The target is a CBS domain-containing protein from the bacterium Microbulbifer, and the binder is an antibody Fv, a heavy-chain variable domain paired with a light-chain one. Everything here, structures and binding effects alike, is computed rather than measured, and the predictions may be wrong.

Target: MKNLNVLQLHEFDKLVFPDEFSELSLDSPALSFMSDFKSHHPALLTRSVSALDAAQVMQAGHLSALLVLDREGVFTGLLTADDISYQRVMQRVAEGVPRQELTVGDLMRARSELKILSYQQVEKSSIRDVLEAMRRQGQRDCLVVDLHNHHVRGLICASEVGKRLHADIQINAVPTFADIQRAVSPAH

Starting binder, both chains: VH: QVQLQESGGGLVNLGGSMTLSCVASGFDELFDILSWVRQTPEKTLELVAAIFLGLNLTYYPDTLKGRVTISRDNAKKTLYLQMSSLNFEDTALYYCARVGLEDDYFDYWGQGTTVTVSS VL: DIELTQSPPSLPVSLGDQVSISCRSSQSYSSYLASYYLHWYLQKPGQSPKLVIYKVSNLASGVPDRFSGSGSGTDFTLKISRVAAEDLGLYFCSQQLFLTYTFGSGTKLEIK

Residues are numbered sequentially along each chain. The prefix H: marks the binder's heavy chain and L: its light chain; residues without a prefix belong to the target.

In the starting model, the antibody covers a largely greasy patch. H:Phe31 lies on a strand at Leu44, Leu45 and Thr46. H:Phe52, H:Leu55 and H:Leu57, in the second heavy loop, reach Val57, Ala43, and Ala60 with Gly61. From the third heavy loop, H:Leu101 meets Val49 and Asp53, while H:Glu102 rests on Thr46. The light chain straddles the helix around Leu52: L:Tyr29, L:Leu33, L:Ala34, L:Leu97 and L:Phe98 all touch this region, L:Tyr37 hydrogen-bonds to Ser50, and L:Tyr32 extends to a second helix near Ile84 and Val89. Each mutant below is compared with the parent sequence, meaning the best design so far.

## H:Glu102, H:Asp103 and L:Phe98

Introducing H:p.Glu102Thr, H:p.Asp103Ile and L:p.Phe98Ile into the binder is predicted to decrease its affinity for the target greatly, so the parent sequence stays. Before the change, H:Glu102 lies against Thr46, H:Asp103 only grazes Ser48, and L:Phe98 covers Gln56, Val57 and Ala60. The model finds no reliable pose for the mutant. Losing the broad aromatic ring of L:Phe98 may contribute, but the three substitutions cannot be separated.

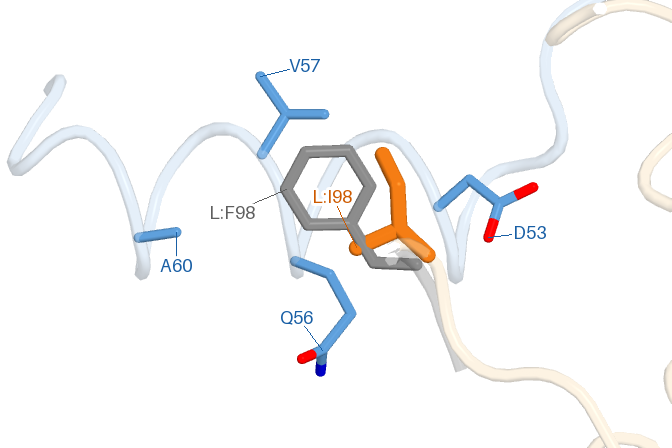
L:p.Phe98Ile, with the old side chain in gray, the new one in orange and target residues Asp53, Gln56, Val57 and Ala60 in blue. Here and below, any dashes link polar atoms that lie close in one sampled model; the text counts only contacts that most of the models share.

## L:Tyr36

It is L:p.Tyr36Lys that is being evaluated, and the resulting binder is predicted to be a far looser binder of the target than the parent sequence, which is kept. L:Tyr36 sits in the first light loop without a lasting contact to the target, and the lysine mutant yields no trustworthy pose. The contacts therefore do not explain the size of this loss.

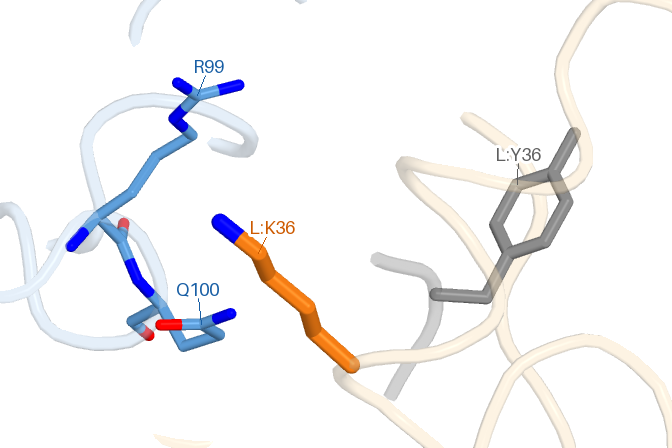
L:p.Tyr36Lys, shown near target residues Arg99 and Gln100.

## L:Leu97 to threonine

From what the model says, L:p.Leu97Thr likely has almost no effect on binding, and the parent sequence is unchanged. L:Leu97, in the third light loop, covers Leu52 and Gln56; L:Thr97 keeps only Gln56. Threonine is smaller and more polar, which may be why the greasy contact with Leu52 lapses. Elsewhere, H:Asp104 now sits close to Asp53, two negative charges side by side.

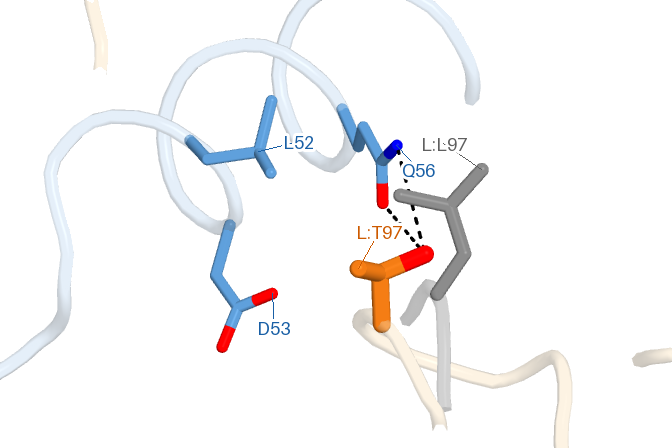
L:p.Leu97Thr, shown with target residues Leu52, Asp53 and Gln56.

## L:Leu33 to methionine

L:p.Leu33Met is, by prediction, a large loss for binding, and it is not carried forward. L:Leu33 nestles against Ala51, Leu52 and Val89, between the two target helices. Methionine is hydrophobic too, so lost greasiness is an unlikely cause; its longer, differently shaped side chain may fit less well. With no dependable pose for the mutant, that remains a guess.

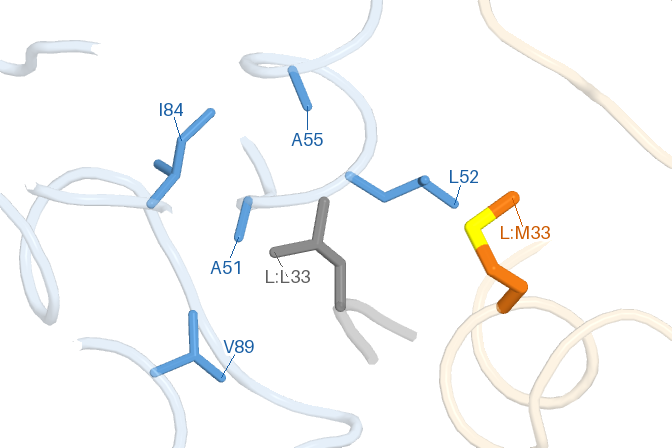
L:p.Leu33Met, shown with target residues Ala51, Leu52, Ala55, Ile84 and Val89.

## H:Leu55, L:Tyr32 and L:Leu33

Introducing H:p.Leu55Val, L:p.Tyr32Ser and L:p.Leu33Asp into the binder is predicted to decrease its affinity for the target greatly, and the parent sequence stands. In the parent, H:Leu55 touches Ala43, L:Tyr32 hydrogen-bonds to the backbone of Ile84 and covers Ser85, Tyr86 and Val89, and L:Leu33 fills its greasy site. No pose for the mutant can be relied on. Placing a charged aspartate among hydrophobic residues is a plausible cost, though the trio cannot be untangled.

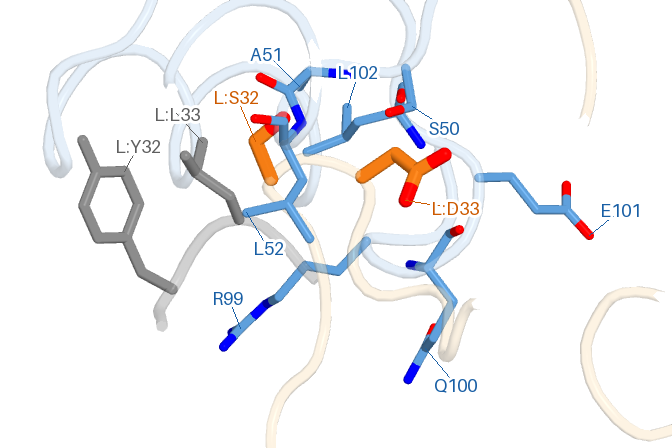
L:p.Tyr32Ser and L:p.Leu33Asp, shown with target residues Ser50, Ala51, Leu52, Arg99, Gln100, Glu101 and Leu102.

## H:Asp103 to threonine

It is H:p.Asp103Thr that is being evaluated, and the resulting binder is predicted to be a tighter binder of the target than the parent sequence; it becomes the new parent. H:Asp103 merely brushes Ser48, and H:Thr103 has no lasting contact at all, so the contacts do not account for the gain. One possibility is that removing a negative charge helps a loop whose neighbor, H:Asp104, now lies close to the negative Asp53.

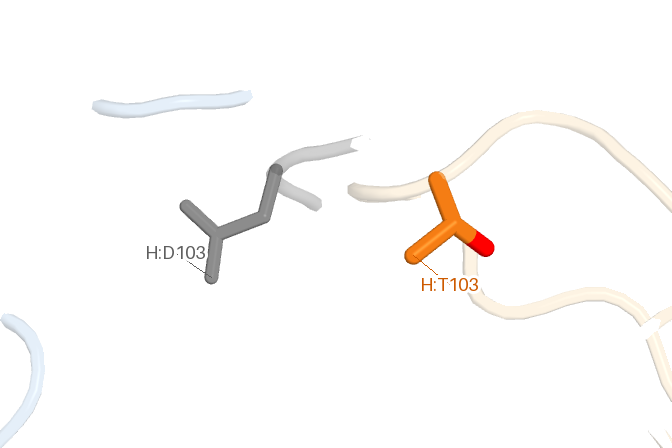
H:p.Asp103Thr, with no target residue close enough to be drawn.

## L:Leu97 to valine

From what the model says, L:p.Leu97Val likely enhances binding, and it joins H:Thr103 in the parent sequence. L:Val97 keeps both of leucine's contacts, Leu52 and Gln56, and the backbone of neighboring L:Phe98 gains a hydrogen bond to Asp53. A smaller side chain that remains hydrophobic seems to suit this spot, in contrast to threonine, which gave up Leu52.

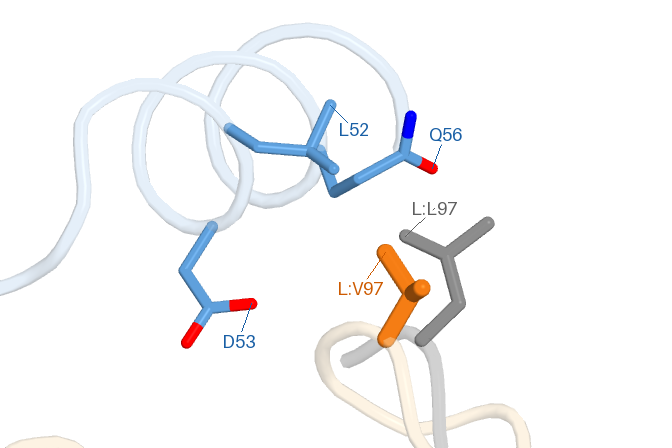
L:p.Leu97Val, shown with target residues Leu52, Asp53 and Gln56.

## L:Tyr37

L:p.Tyr37Lys is predicted to be roughly binding-neutral, and the parent sequence is retained. L:Tyr37 hydrogen-bonds to Ser50 and lies against Leu52. L:Lys37 preserves the hydrogen bond, gives up Leu52 and forms a salt bridge with Asp53. The new attraction between opposite charges may simply offset the lost greasy contact.

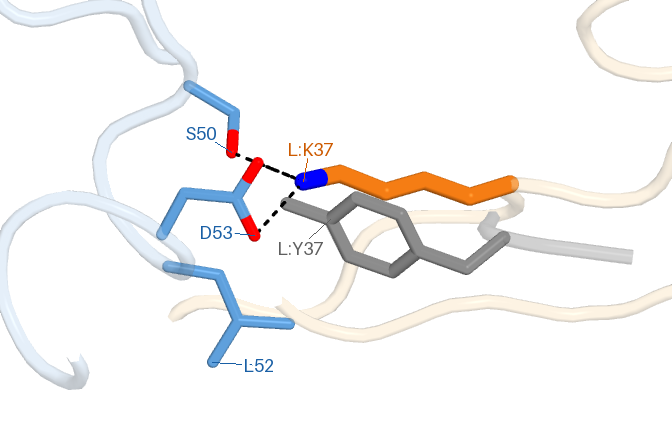
L:p.Tyr37Lys, shown with target residues Ser50, Leu52 and Asp53.

## L:Tyr29, L:Tyr32 and L:Leu33

Introducing L:p.Tyr29Trp, L:p.Tyr32Gly and L:p.Leu33Arg into the binder is predicted to decrease its affinity for the target, and none of the three is kept. L:Trp29 and L:Gly32 hold no steady contact, so the parent's reach to Leu52 and to the Ile84 helix disappears. L:Arg33 only skims Ala94 and Gly96, and the whole pose shifts. Glycine has no side chain to replace tyrosine's contacts, but the loss belongs to the set rather than to any one member.

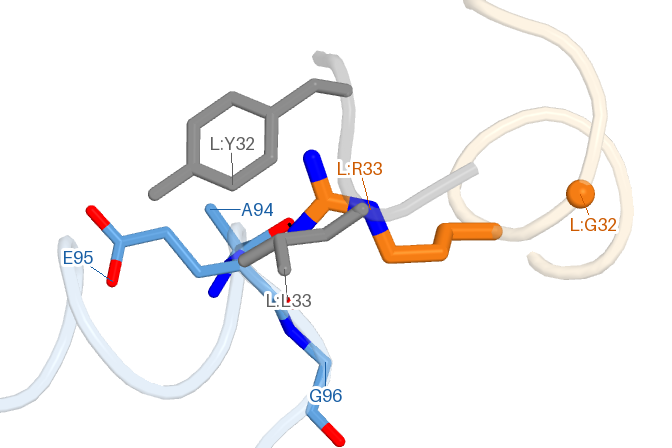
L:p.Leu33Arg and L:p.Tyr32Gly, shown with target residues Ala94, Glu95 and Gly96.

## L:Tyr36 in the newer parent

It is L:p.Tyr36Lys that is being evaluated again, now beside H:Thr103 and L:Val97, and the resulting binder is predicted to be a far looser binder of the target than the parent sequence, which remains in place. As before, L:Tyr36 has no firm contact to lose, and the mutant has no pose worth interpreting. The cause stays unexplained.

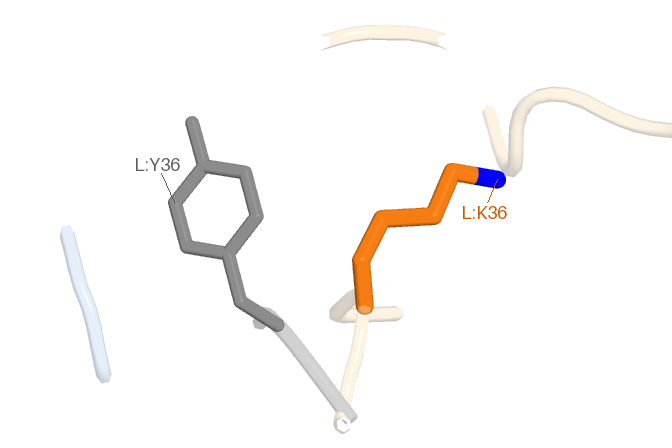
L:p.Tyr36Lys in the newer parent, with no target residue close enough to be drawn.

## L:Tyr29 to glycine

From what the model says, L:p.Tyr29Gly likely diminishes binding, and the parent sequence is kept. The contact with Leu52 goes, as expected when an aromatic side chain is removed entirely. The effect spreads: L:Tyr32 loses its hydrogen bond to the Ile84 backbone and its contacts with Ser85 and Tyr86. L:Leu33 picks up Arg99, which evidently does not compensate in the prediction.

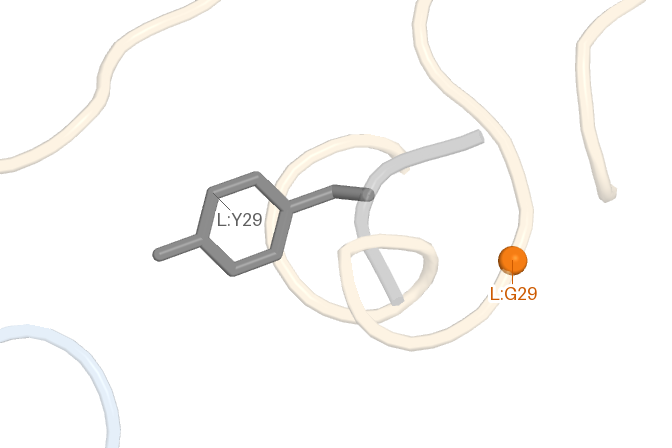
L:p.Tyr29Gly, with no target residue close enough to be drawn.

## L:Phe98 to tryptophan

L:p.Phe98Trp is, by prediction, a large loss for binding, and it is set aside. In the parent, L:Phe98 covers Gln56, Val57 and Ala60, and its backbone hydrogen-bonds to Asp53. Tryptophan is also aromatic but bulkier, so size may be the difficulty. The model gives no firm pose in which to check this.

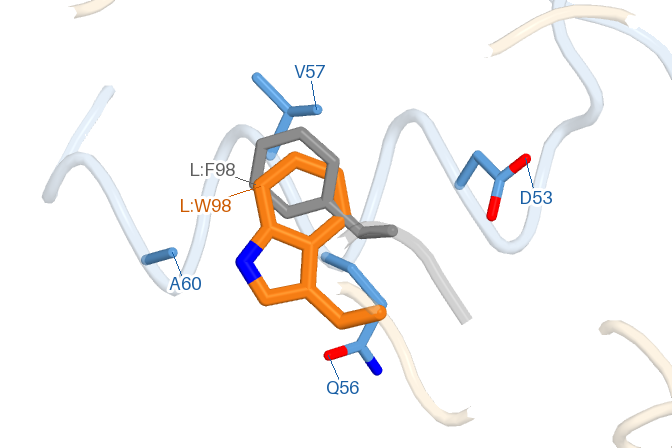
L:p.Phe98Trp, shown with target residues Asp53, Gln56, Val57 and Ala60.

## H:Phe52

Introducing H:p.Phe52Leu into the binder is predicted to decrease its affinity for the target greatly, and the parent sequence holds. By this stage H:Phe52 makes only a glancing contact with Leu45, and the leucine mutant has no settled pose. Leucine is hydrophobic but lacks the aromatic ring, which may matter; the slight contact alone does not explain so large an effect.

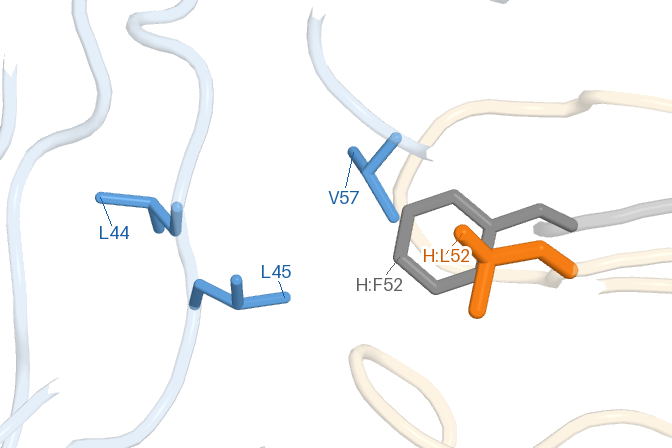
H:p.Phe52Leu, shown with target residues Leu44, Leu45 and Val57.

## H:Leu101

It is H:p.Leu101Thr that is being evaluated, and the resulting binder is predicted to be a far looser binder of the target than the parent sequence, which is unchanged. H:Leu101 touches Val49 and Asp53; H:Thr101 retains only Val49. H:Glu102 gains a contact with Ser48, without rescuing the prediction. Threonine's smaller, more polar side chain is probably a poorer partner for this greasy site.

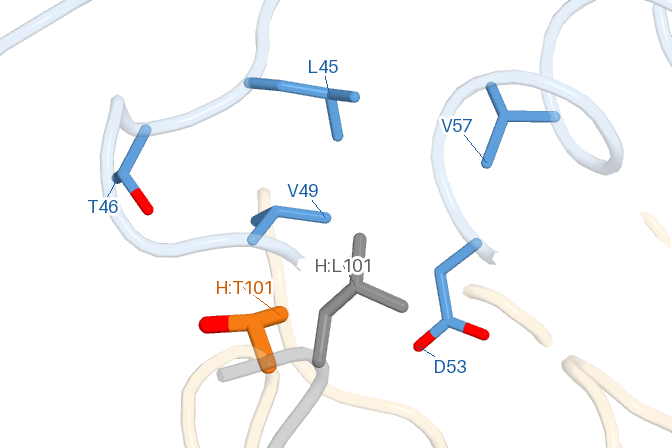
H:p.Leu101Thr, shown with target residues Leu45, Thr46, Val49, Asp53 and Val57.

## H:Thr103, L:Tyr37 and L:Gln96

From what the model says, H:p.Thr103Asn, L:p.Tyr37Lys and L:p.Gln96Ser together likely enhance binding, and all three enter the parent sequence. L:Lys37 again keeps Ser50 and pairs with Asp53, while L:Phe98 adds a contact with Asp53. Positions H:103 and L:96 touch nothing steadily before or after. Since L:p.Tyr37Lys was about neutral alone, the gain may lie in the other two substitutions or in the combination; the contacts do not decide.

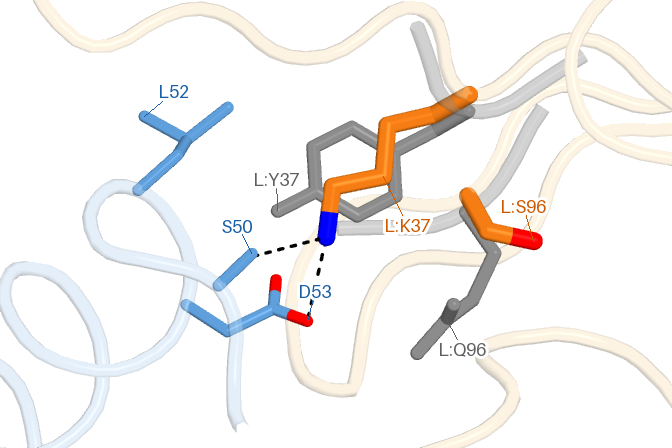
L:p.Tyr37Lys and L:p.Gln96Ser, shown with target residues Ser50, Leu52 and Asp53.

## H:Asp104, L:Tyr36 and L:Ser96

H:p.Asp104Glu, L:p.Tyr36Lys and L:p.Ser96Arg are together predicted to be about binding-neutral, and the parent sequence is retained. H:Glu104 keeps a negative charge near Asp53. L:Lys36 now touches Glu101, with a hydrogen bond from its backbone, and L:Arg96 forms a salt bridge with Asp53. L:Ser35 gains Leu52, but L:Phe98 loses Asp53. These gains and losses may roughly cancel.

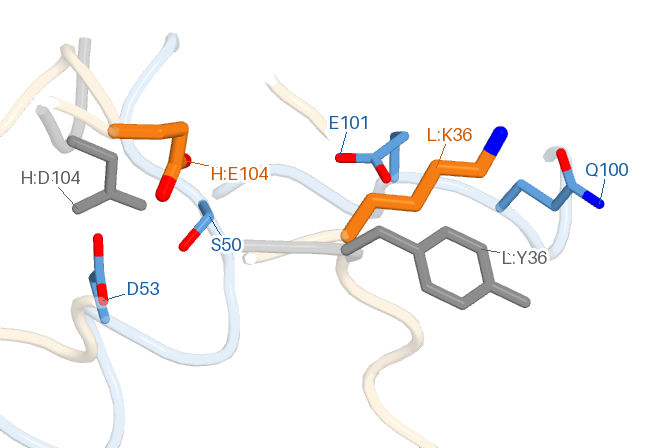
H:p.Asp104Glu and L:p.Tyr36Lys, shown with target residues Ser50, Asp53, Gln100 and Glu101.

## The final design and what this target wants

The overall best is the parent sequence carrying H:Asn103, L:Lys37, L:Ser96 and L:Val97. It is predicted to bind far better than the start, with moderate confidence in its modelled interface.

Final binder, both chains: VH: QVQLQESGGGLVNLGGSMTLSCVASGFDELFDILSWVRQTPEKTLELVAAIFLGLNLTYYPDTLKGRVTISRDNAKKTLYLQMSSLNFEDTALYYCARVGLENDYFDYWGQGTTVTVSS VL: DIELTQSPPSLPVSLGDQVSISCRSSQSYSSYLASYKLHWYLQKPGQSPKLVIYKVSNLASGVPDRFSGSGSGTDFTLKISRVAAEDLGLYFCSQSVFLTYTFGSGTKLEIK

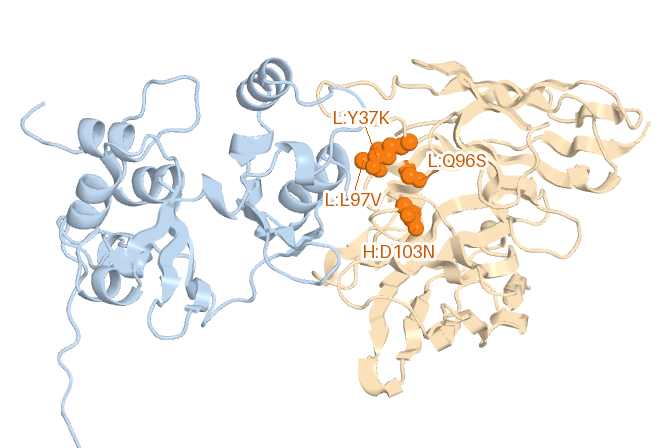
The whole final complex, with the target in pale blue, the binder in pale orange and the side chains that differ from the start as orange spheres.

The predictions favor a binder that keeps a hydrophobic core over the Leu52 helix and its neighbors. Leucine suits H:101 and L:33, where even threonine and methionine, respectively, cost heavily. L:98 appears to need phenylalanine: tryptophan alone fails badly in the model, and isoleucine appears only in a losing combination. L:97 favors compact, greasy valine. Tyrosine at L:29 is worth keeping over glycine, and L:Tyr32 probably matters for reaching the Ile84 helix, though it was never changed alone. H:Phe52 also looks important, for reasons the contacts leave open.

Around Asp53, a positive charge is reasonable but no guaranteed gain: L:Lys37 is about neutral by itself. At H:103, replacing aspartate with threonine is favored, and asparagine is acceptable within a winning set. L:Tyr36 calls for caution, since lysine there is costly alone in two parents yet tolerated in a later combination. Best avoided are polar replacements in the greasy core, added bulk at L:98, and the assumption that a residue without contacts is free to change.